A phenylalanine on a helix near the C-terminus, flanked by aromatic side chains from nearby strands, marks this site on the target, a surface-adhesin E family protein from Chromobacterium. All structures and binding outcomes here are computed predictions, not measurements.

Target sequence: MKKALIACLLFASASTFAATWETTYYNVKQGYLFVDSESLNETAGTTKMWTLFAPSIPFDRLGEGYSYRKILHVINCKERTAAITKAVYYDLDNVAHDAKVDDSSAQVIVPDSENDFLWKYACKPEARKDLAIHTNNVSEFLAKQVQNTKQNIIQFQTQK

Starting minibinder, 64 residues: MIYGFAEIKAKKGKKSITLLLLLDEKKKKQSPETVKKMVREGIDYIKEYFPELTEEDITVEYEN

This is the structural model for those sequences.
């Protein structure tokens, strides 16, 4: 009796959404900055990319409670400038709200600023692996961030 | 052991805050010294908000 081969073709699951976000900056007093590595679009000496910022303590001093934000950055590698052209804020219930960008002009990048890390990410592809936190947990991190935002803001609203 | 997160939780009286740390899951990148430094920086940052806190008011919880 030869050949009862059961051919099991296992289709691997498609890619996960979490695989697109790579960290490029961490500062405990500000938060985590991620870049969507699949959103990079270089044209005419500029690079567009979506970024995500999640504050370490997700209330802020501006009085607007948000859990994290997504921003479309435009980086000019040669001129070393950065601009913001679109902004989306996620509220305490993880609902997206478009925000007005008051100033979309390109600005000279300050050394060691958040924009400087974005410039390094956009313009120095060989350095990207050294900038990233290696994790499969970005979606879970953001879900926890939303929950922490709710608790922290309620706490601060009761502090007068 | 390799962790995905650390939660720094501080509470005193009615004041409570949680700071969430995202940890590098590559074994070579999650050294105990790096995690200790991140946790210390987080505790110091929480104390900027609540300078009345002492170390006994603060706990750290690790998760996968």

That phenylalanine is the target's Phe141. The binder lays its second strand across it, reaching from the target's Gln159 at one end to Tyr32 at the other, while its second helix meets the target's Val28, Lys29 and Ile57. Each mutant is built on the baseline, the best design so far.

For the E25A+M38I mutant, predicted affinity rises relative to the starting design. In the binder's first helix, Glu25 hydrogen-bonds to the target's Asn137, whereas Ala25 rests against the target's Thr23 and Tyr32. In the second helix, Ile38 touches the target's Tyr26 just as methionine does. A small nonpolar residue may suit the surface by Tyr32 better than a carboxylate, but either swap could be responsible. Both enter the baseline.

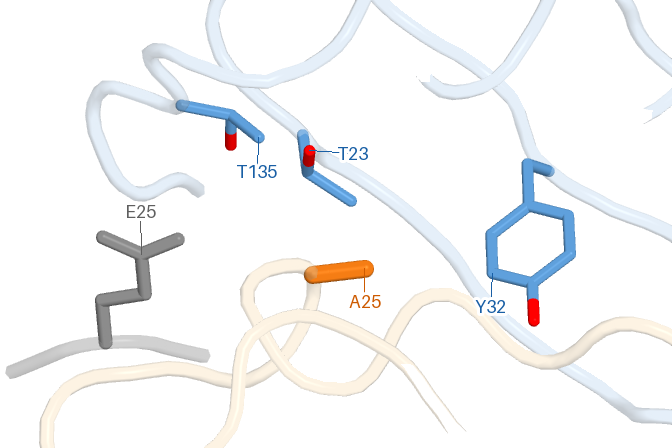
E25A beside target Thr23, Tyr32 and Thr135, with the old binder laid onto the new pose, the old side chain gray, the new one orange and target residues blue. The close-ups each come from a single predicted structure, whose polar contacts are dashed; the description keeps to bonds found in a majority of the models.

With L20F+L22M in place, the binder is predicted to underperform the baseline by a wide margin. Both positions lie on the second strand, over the target's Phe141. Phe20 loses leucine's contact with the target's Gln145, while Met22 adds the target's Thr135 and Asn137. The binder's Phe5 also leaves the target's Lys144, so the new ring may crowd this helix face. Neither swap is kept.

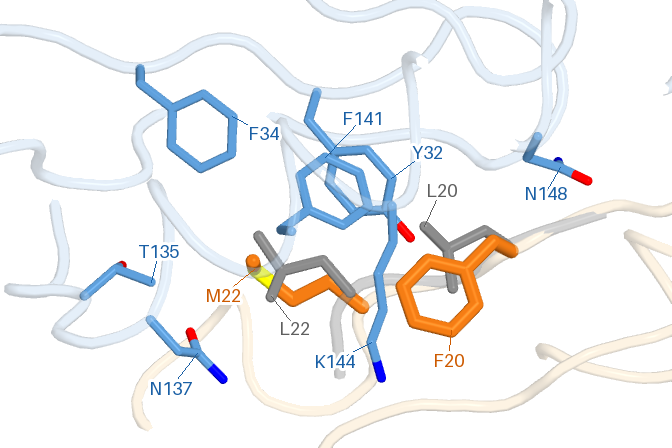
L20F and L22M among target Tyr32, Phe34, Phe141 and Lys144.

Basically, K15R+L22F+K26F pushes predicted binding upward. Early in the second strand, Arg15 adds hydrogen bonds to the backbone of the target's Phe156 and Gln159. The binder's Phe22 keeps leucine's contacts with the target's Tyr32, Phe34 and Phe141 and extends to Thr135, Asn137 and Val138, plausibly filling this aromatic pocket more fully. In the first helix, Phe26 takes over lysine's contact with the target's Tyr26. The swaps share the credit, and all three join the baseline.

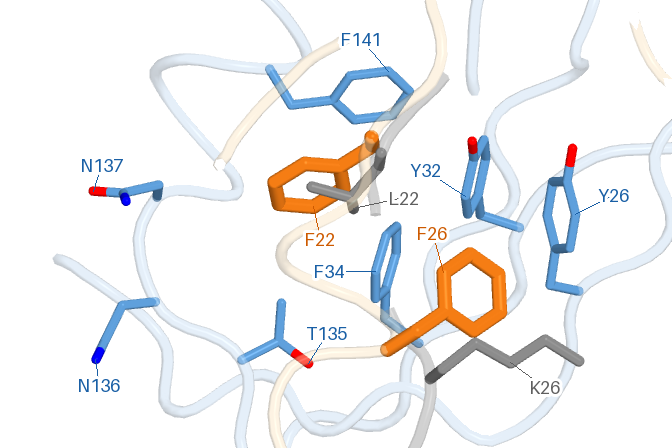
L22F and K26F with target Tyr26, Tyr32, Phe34 and Phe141.

Engineered into the baseline, K36E+Y49L loosens modelled binding and is set aside. Both swaps are in the second helix, where position 36 has no lasting target contact either way. The binder's Tyr49 lies against the target's Ile57, Phe59 and Phe156 and hydrogen-bonds to Asp60, but leucine retains only Ile57. The binder's Arg15 also lets go of Phe156. Losing the ring and its hydroxyl is the likelier cause.

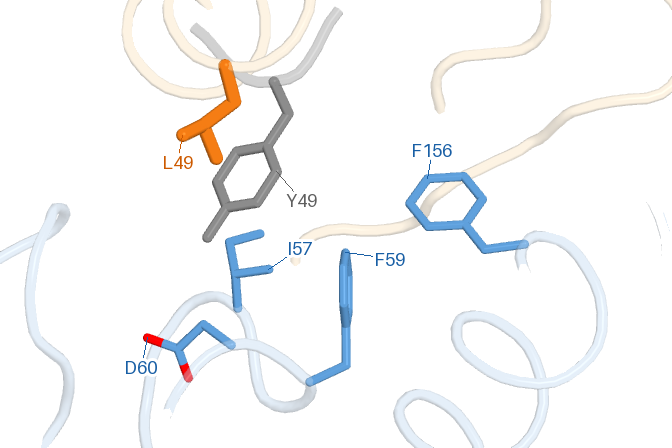
Y49L facing target Ile57, Phe59, Asp60 and Phe156.

For the I17L+E61T mutant, computed affinity stays about level, and the baseline stands. On the second strand, Leu17 meets the target's Phe59 and Phe156 as isoleucine does, and adds Asn152. Position 61, on the third strand, has no stable target contact in either form. The aromatic pair seems to accept either aliphatic shape.

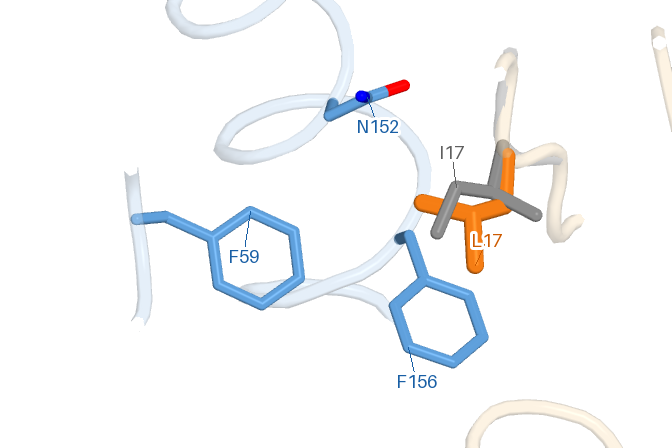
I17L next to target Phe59, Asn152 and Phe156.

With I17L+D24G in place, the binder is expected to roughly match the baseline, which is retained. Leu17 repeats its contacts from the previous mutant. In the first helix, glycine gives up Asp24's hydrogen bond to the target's Asn137 and only grazes Thr135, while the binder's Lys27 reaches the target's Ile133. That hydrogen bond appears dispensable, or its loss is offset.

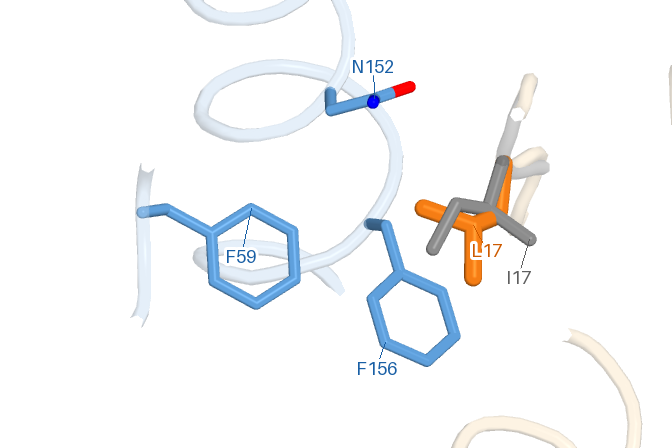
I17L in the I17L+D24G mutant, with target Phe59, Asn152 and Phe156.

Basically, G4N+R15K+F22L moves predicted binding neither up nor down, so it is not adopted. Returning to Lys15 removes the hydrogen bonds to the target's backbone, and Leu22 no longer reaches the target's Asn137 or Val138. However, Asn4 on the first strand makes a new hydrogen bond to Asn137, and the binder's Asp24 bonds to the backbone of the target's Asn136. These gains may compensate, or Arg15 and Phe22 may matter less than their contacts suggest.

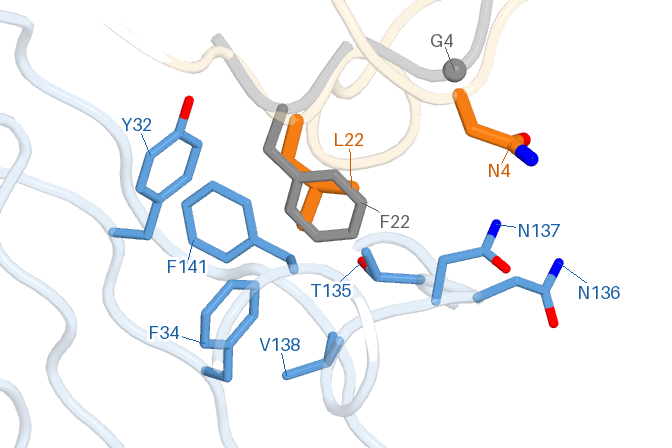
F22L and G4N near target Tyr32, Phe34, Asn137 and Phe141.

Built into the baseline, K14M+R15M+I17P sharply weakens predicted binding and is discarded. In the baseline, Lys14, Arg15 and Ile17 lie along the target's Gln155, Phe156 and Gln159. The mutant cannot be placed reliably, so its contacts are unknown. Proline lacks a backbone NH and fits strands poorly, so it may distort the second strand, though the methionines could contribute.

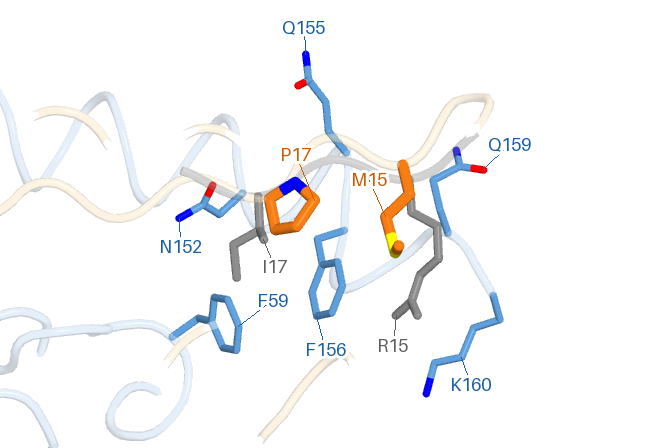
R15M and I17P, with the mutant laid onto the earlier design's pose, near target Phe59, Gln155, Phe156 and Gln159.

For the R15G+F26L+K29E mutant, predicted affinity falls far below the baseline. Gly15 loses arginine's hold on the target's Phe156 and Gln159, and the binder's Ser16 and Thr18 lose backbone hydrogen bonds to the target's Gln155 and Asn148. In the first helix, Leu26 only brushes the target's Tyr26, and position 29 stays out of the interface. A more flexible strand and the missing ring at 26 may both count. None of the swaps is kept.

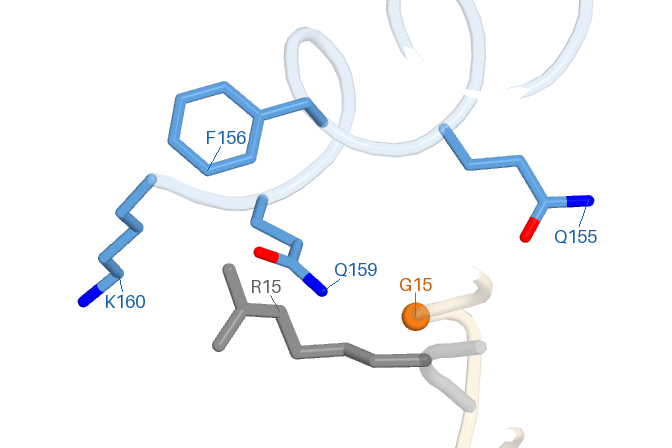
R15G alongside target Gln155, Phe156, Gln159 and Lys160.

With F5S+R15K+D24T in place, the binder is predicted to trail the baseline badly, and the mutant is dropped. On the first strand, Phe5 covers the target's Glu140, Phe141 and Lys144, none of which serine holds. The binder's Lys15 keeps only the target's Phe156, and Thr24 loses the bond to the target's Asn137. New contacts from the binder's Phe50 and Glu52 to the target's Arg61 do not rescue it. Since R15K and a swap at 24 are tolerated in earlier mutants, F5S is the leading suspect.

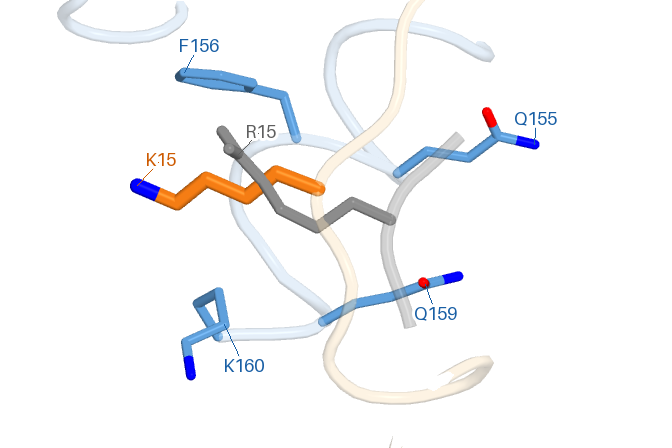
R15K alongside target Gln155, Phe156, Gln159 and Lys160.

Basically, R15E+F22L+Y49W pushes computed binding downward, leaving the baseline unchanged. The binder's Glu15 touches the target's Gln155 but cannot donate arginine's hydrogen bonds, and Leu22 covers less of its pocket. Trp49 keeps the target's Ile57 and Phe59 but loses Asp60 and Phe156, suggesting that a larger ring does not replace tyrosine. The second strand also loses hydrogen bonds to the target's Gln155 and Asn148, and no single swap can be blamed.

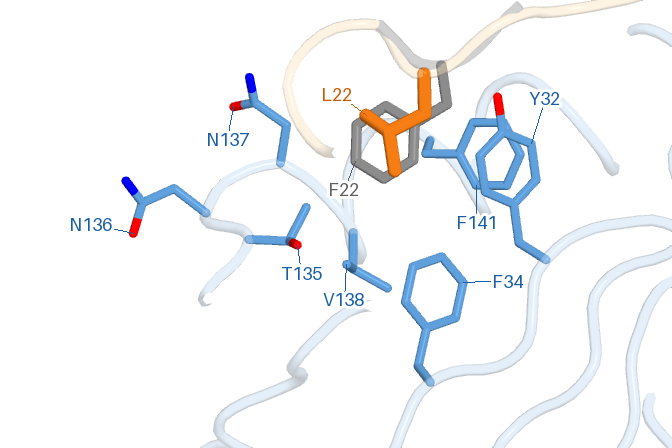
F22L among target Tyr32, Phe34, Thr135, Val138 and Phe141.

Introduced into the baseline, L20N+F22L+Y49L greatly loosens predicted binding and is rejected. The binder's Asn20 stays on the target's Phe141 and hydrogen-bonds to Asn148, but leaves Lys144 and Gln145. Leu22 again has a shorter reach, and Leu49 hardly meets the target's Ile57 and Phe59. The drop exceeds that of the earlier Y49L mutant, perhaps because partly burying an amide at 20 costs more than its hydrogen bond returns.

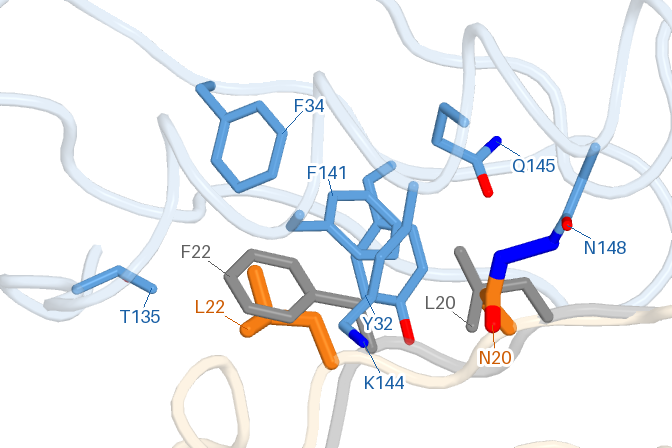
L20N and F22L with target Tyr32, Phe141, Lys144, Gln145 and Asn148.

For the K14T+R15V+Y49I mutant, modelled affinity falls, so the baseline holds. The binder's loop position 14 is marginal to the interface before and after. Val15 loses arginine's hydrogen bonds and only skims the target's Gln159. Ile49 trades tyrosine's contacts for a faint touch on the target's Ile57 and Arg61. These short, branched side chains probably cannot reach the target's Phe156 as the originals do.

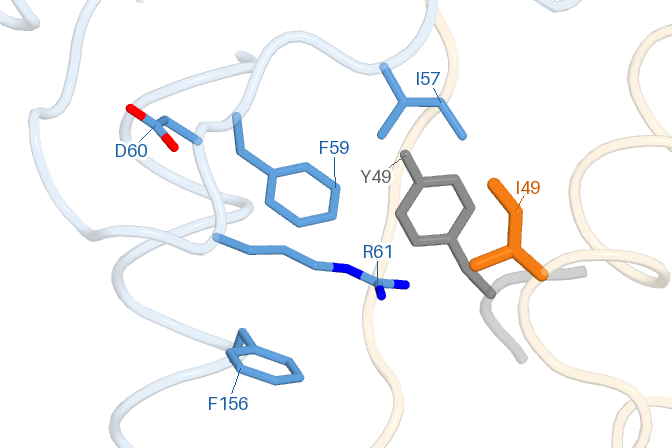
Y49I facing target Ile57, Phe59, Asp60, Arg61 and Phe156.

With L19F+E48I in place, the binder about equals the baseline in predicted binding, and neither swap is carried forward. On the second strand, Phe19 keeps the target's Ser56 and adds Val28 and Ile57. In the second helix, Ile48 forfeits Glu48's salt bridge to the target's Lys29. Added packing may balance the lost charge pair, or both may matter little.

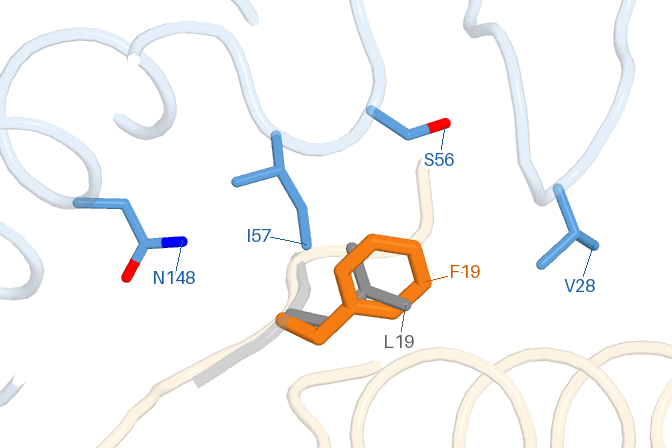
L19F beside target Val28, Ser56, Ile57 and Asn148.

Basically, S16Q+L20M+L21F drives predicted binding steeply downward, and the baseline stays. All three swaps sit on the second strand. Gln16 still bonds to the target's Gln155, though no longer backbone to backbone, and Phe21 meets the target's Tyr26 more fully than leucine does. Met20 loses the target's Gln145, and the binder's Thr18 loses its backbone bond to the target's Asn148. The strand may sit less well, but such modest contact changes do not fully explain so large a drop.

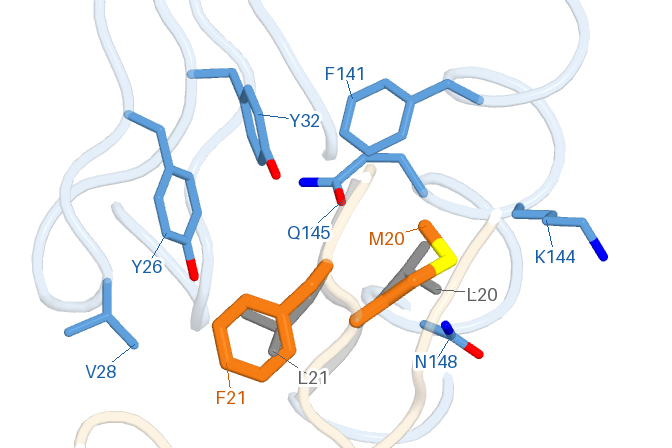
L20M and L21F with target Tyr26, Tyr32, Phe141, Gln145 and Asn148.

Engineered into the baseline, L20A+E63I weakens expected binding and is not retained. Ala20 is too short to reproduce leucine's fit against the target's Phe141, Lys144 and Gln145. On the third strand, Ile63 loses the salt bridge to Lys144, although the binder's Glu7 forms one instead. That replacement points to the missing leucine as the more probable cause.

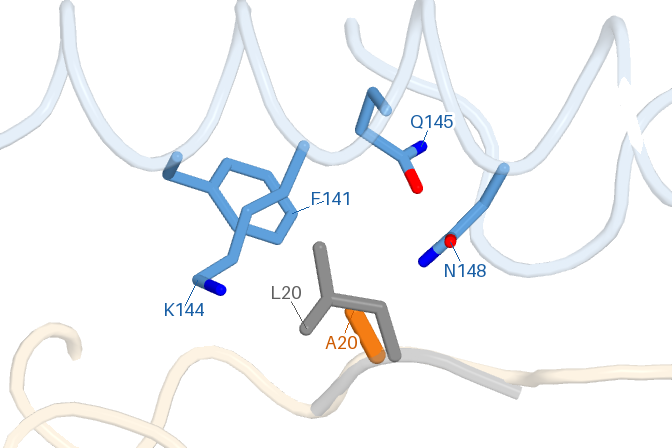
L20A opposite target Phe141, Lys144, Gln145 and Asn148.

The best design overall carries K15R+L22F+E25A+K26F+M38I. It is predicted to bind far better than the start, with a confidently modelled interface.

Final sequence: MIYGFAEIKAKKGKRSITLLLFLDAFKKKQSPETVKKIVREGIDYIKEYFPELTEEDITVEYEN

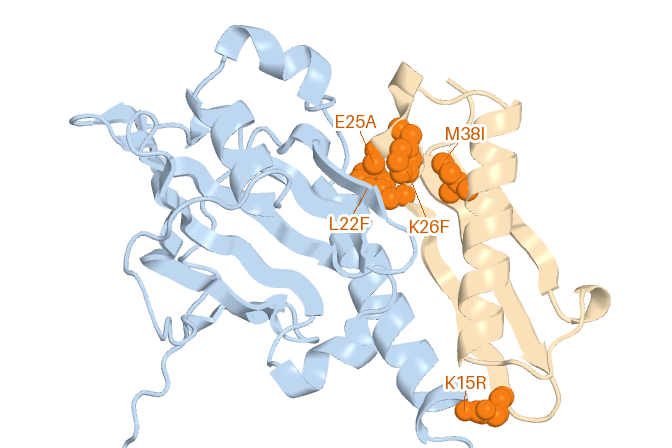
The whole final complex, with the target pale blue, the binder pale orange and side chains that differ from the start as orange spheres.

The predictions favor a binder whose second strand makes backbone hydrogen bonds to the target's Gln155, Asn152, Asn148 and Tyr32, with hydrophobic side chains surrounding the target's Phe141. On the binder, that means phenylalanine at 5, leucine at 20, and phenylalanine or leucine at 22. Near the target's Phe156, they favor arginine or lysine at binder position 15, isoleucine or leucine at 17, and tyrosine at 49, which also bonds to the target's Asp60. The binder's Ala25, Phe26 and Ile38 supply nonpolar cover for the target's Tyr26 and Tyr32, while its untested Tyr45 holds the target's Val28, Lys29 and Ile57.

The predictions disfavor every replacement tried for the binder's Leu20 and Tyr49, along with serine at 5, short or acidic residues at 15, and proline in the second strand. Because the swaps always come in groups, these preferences are inferred from patterns across the mutants.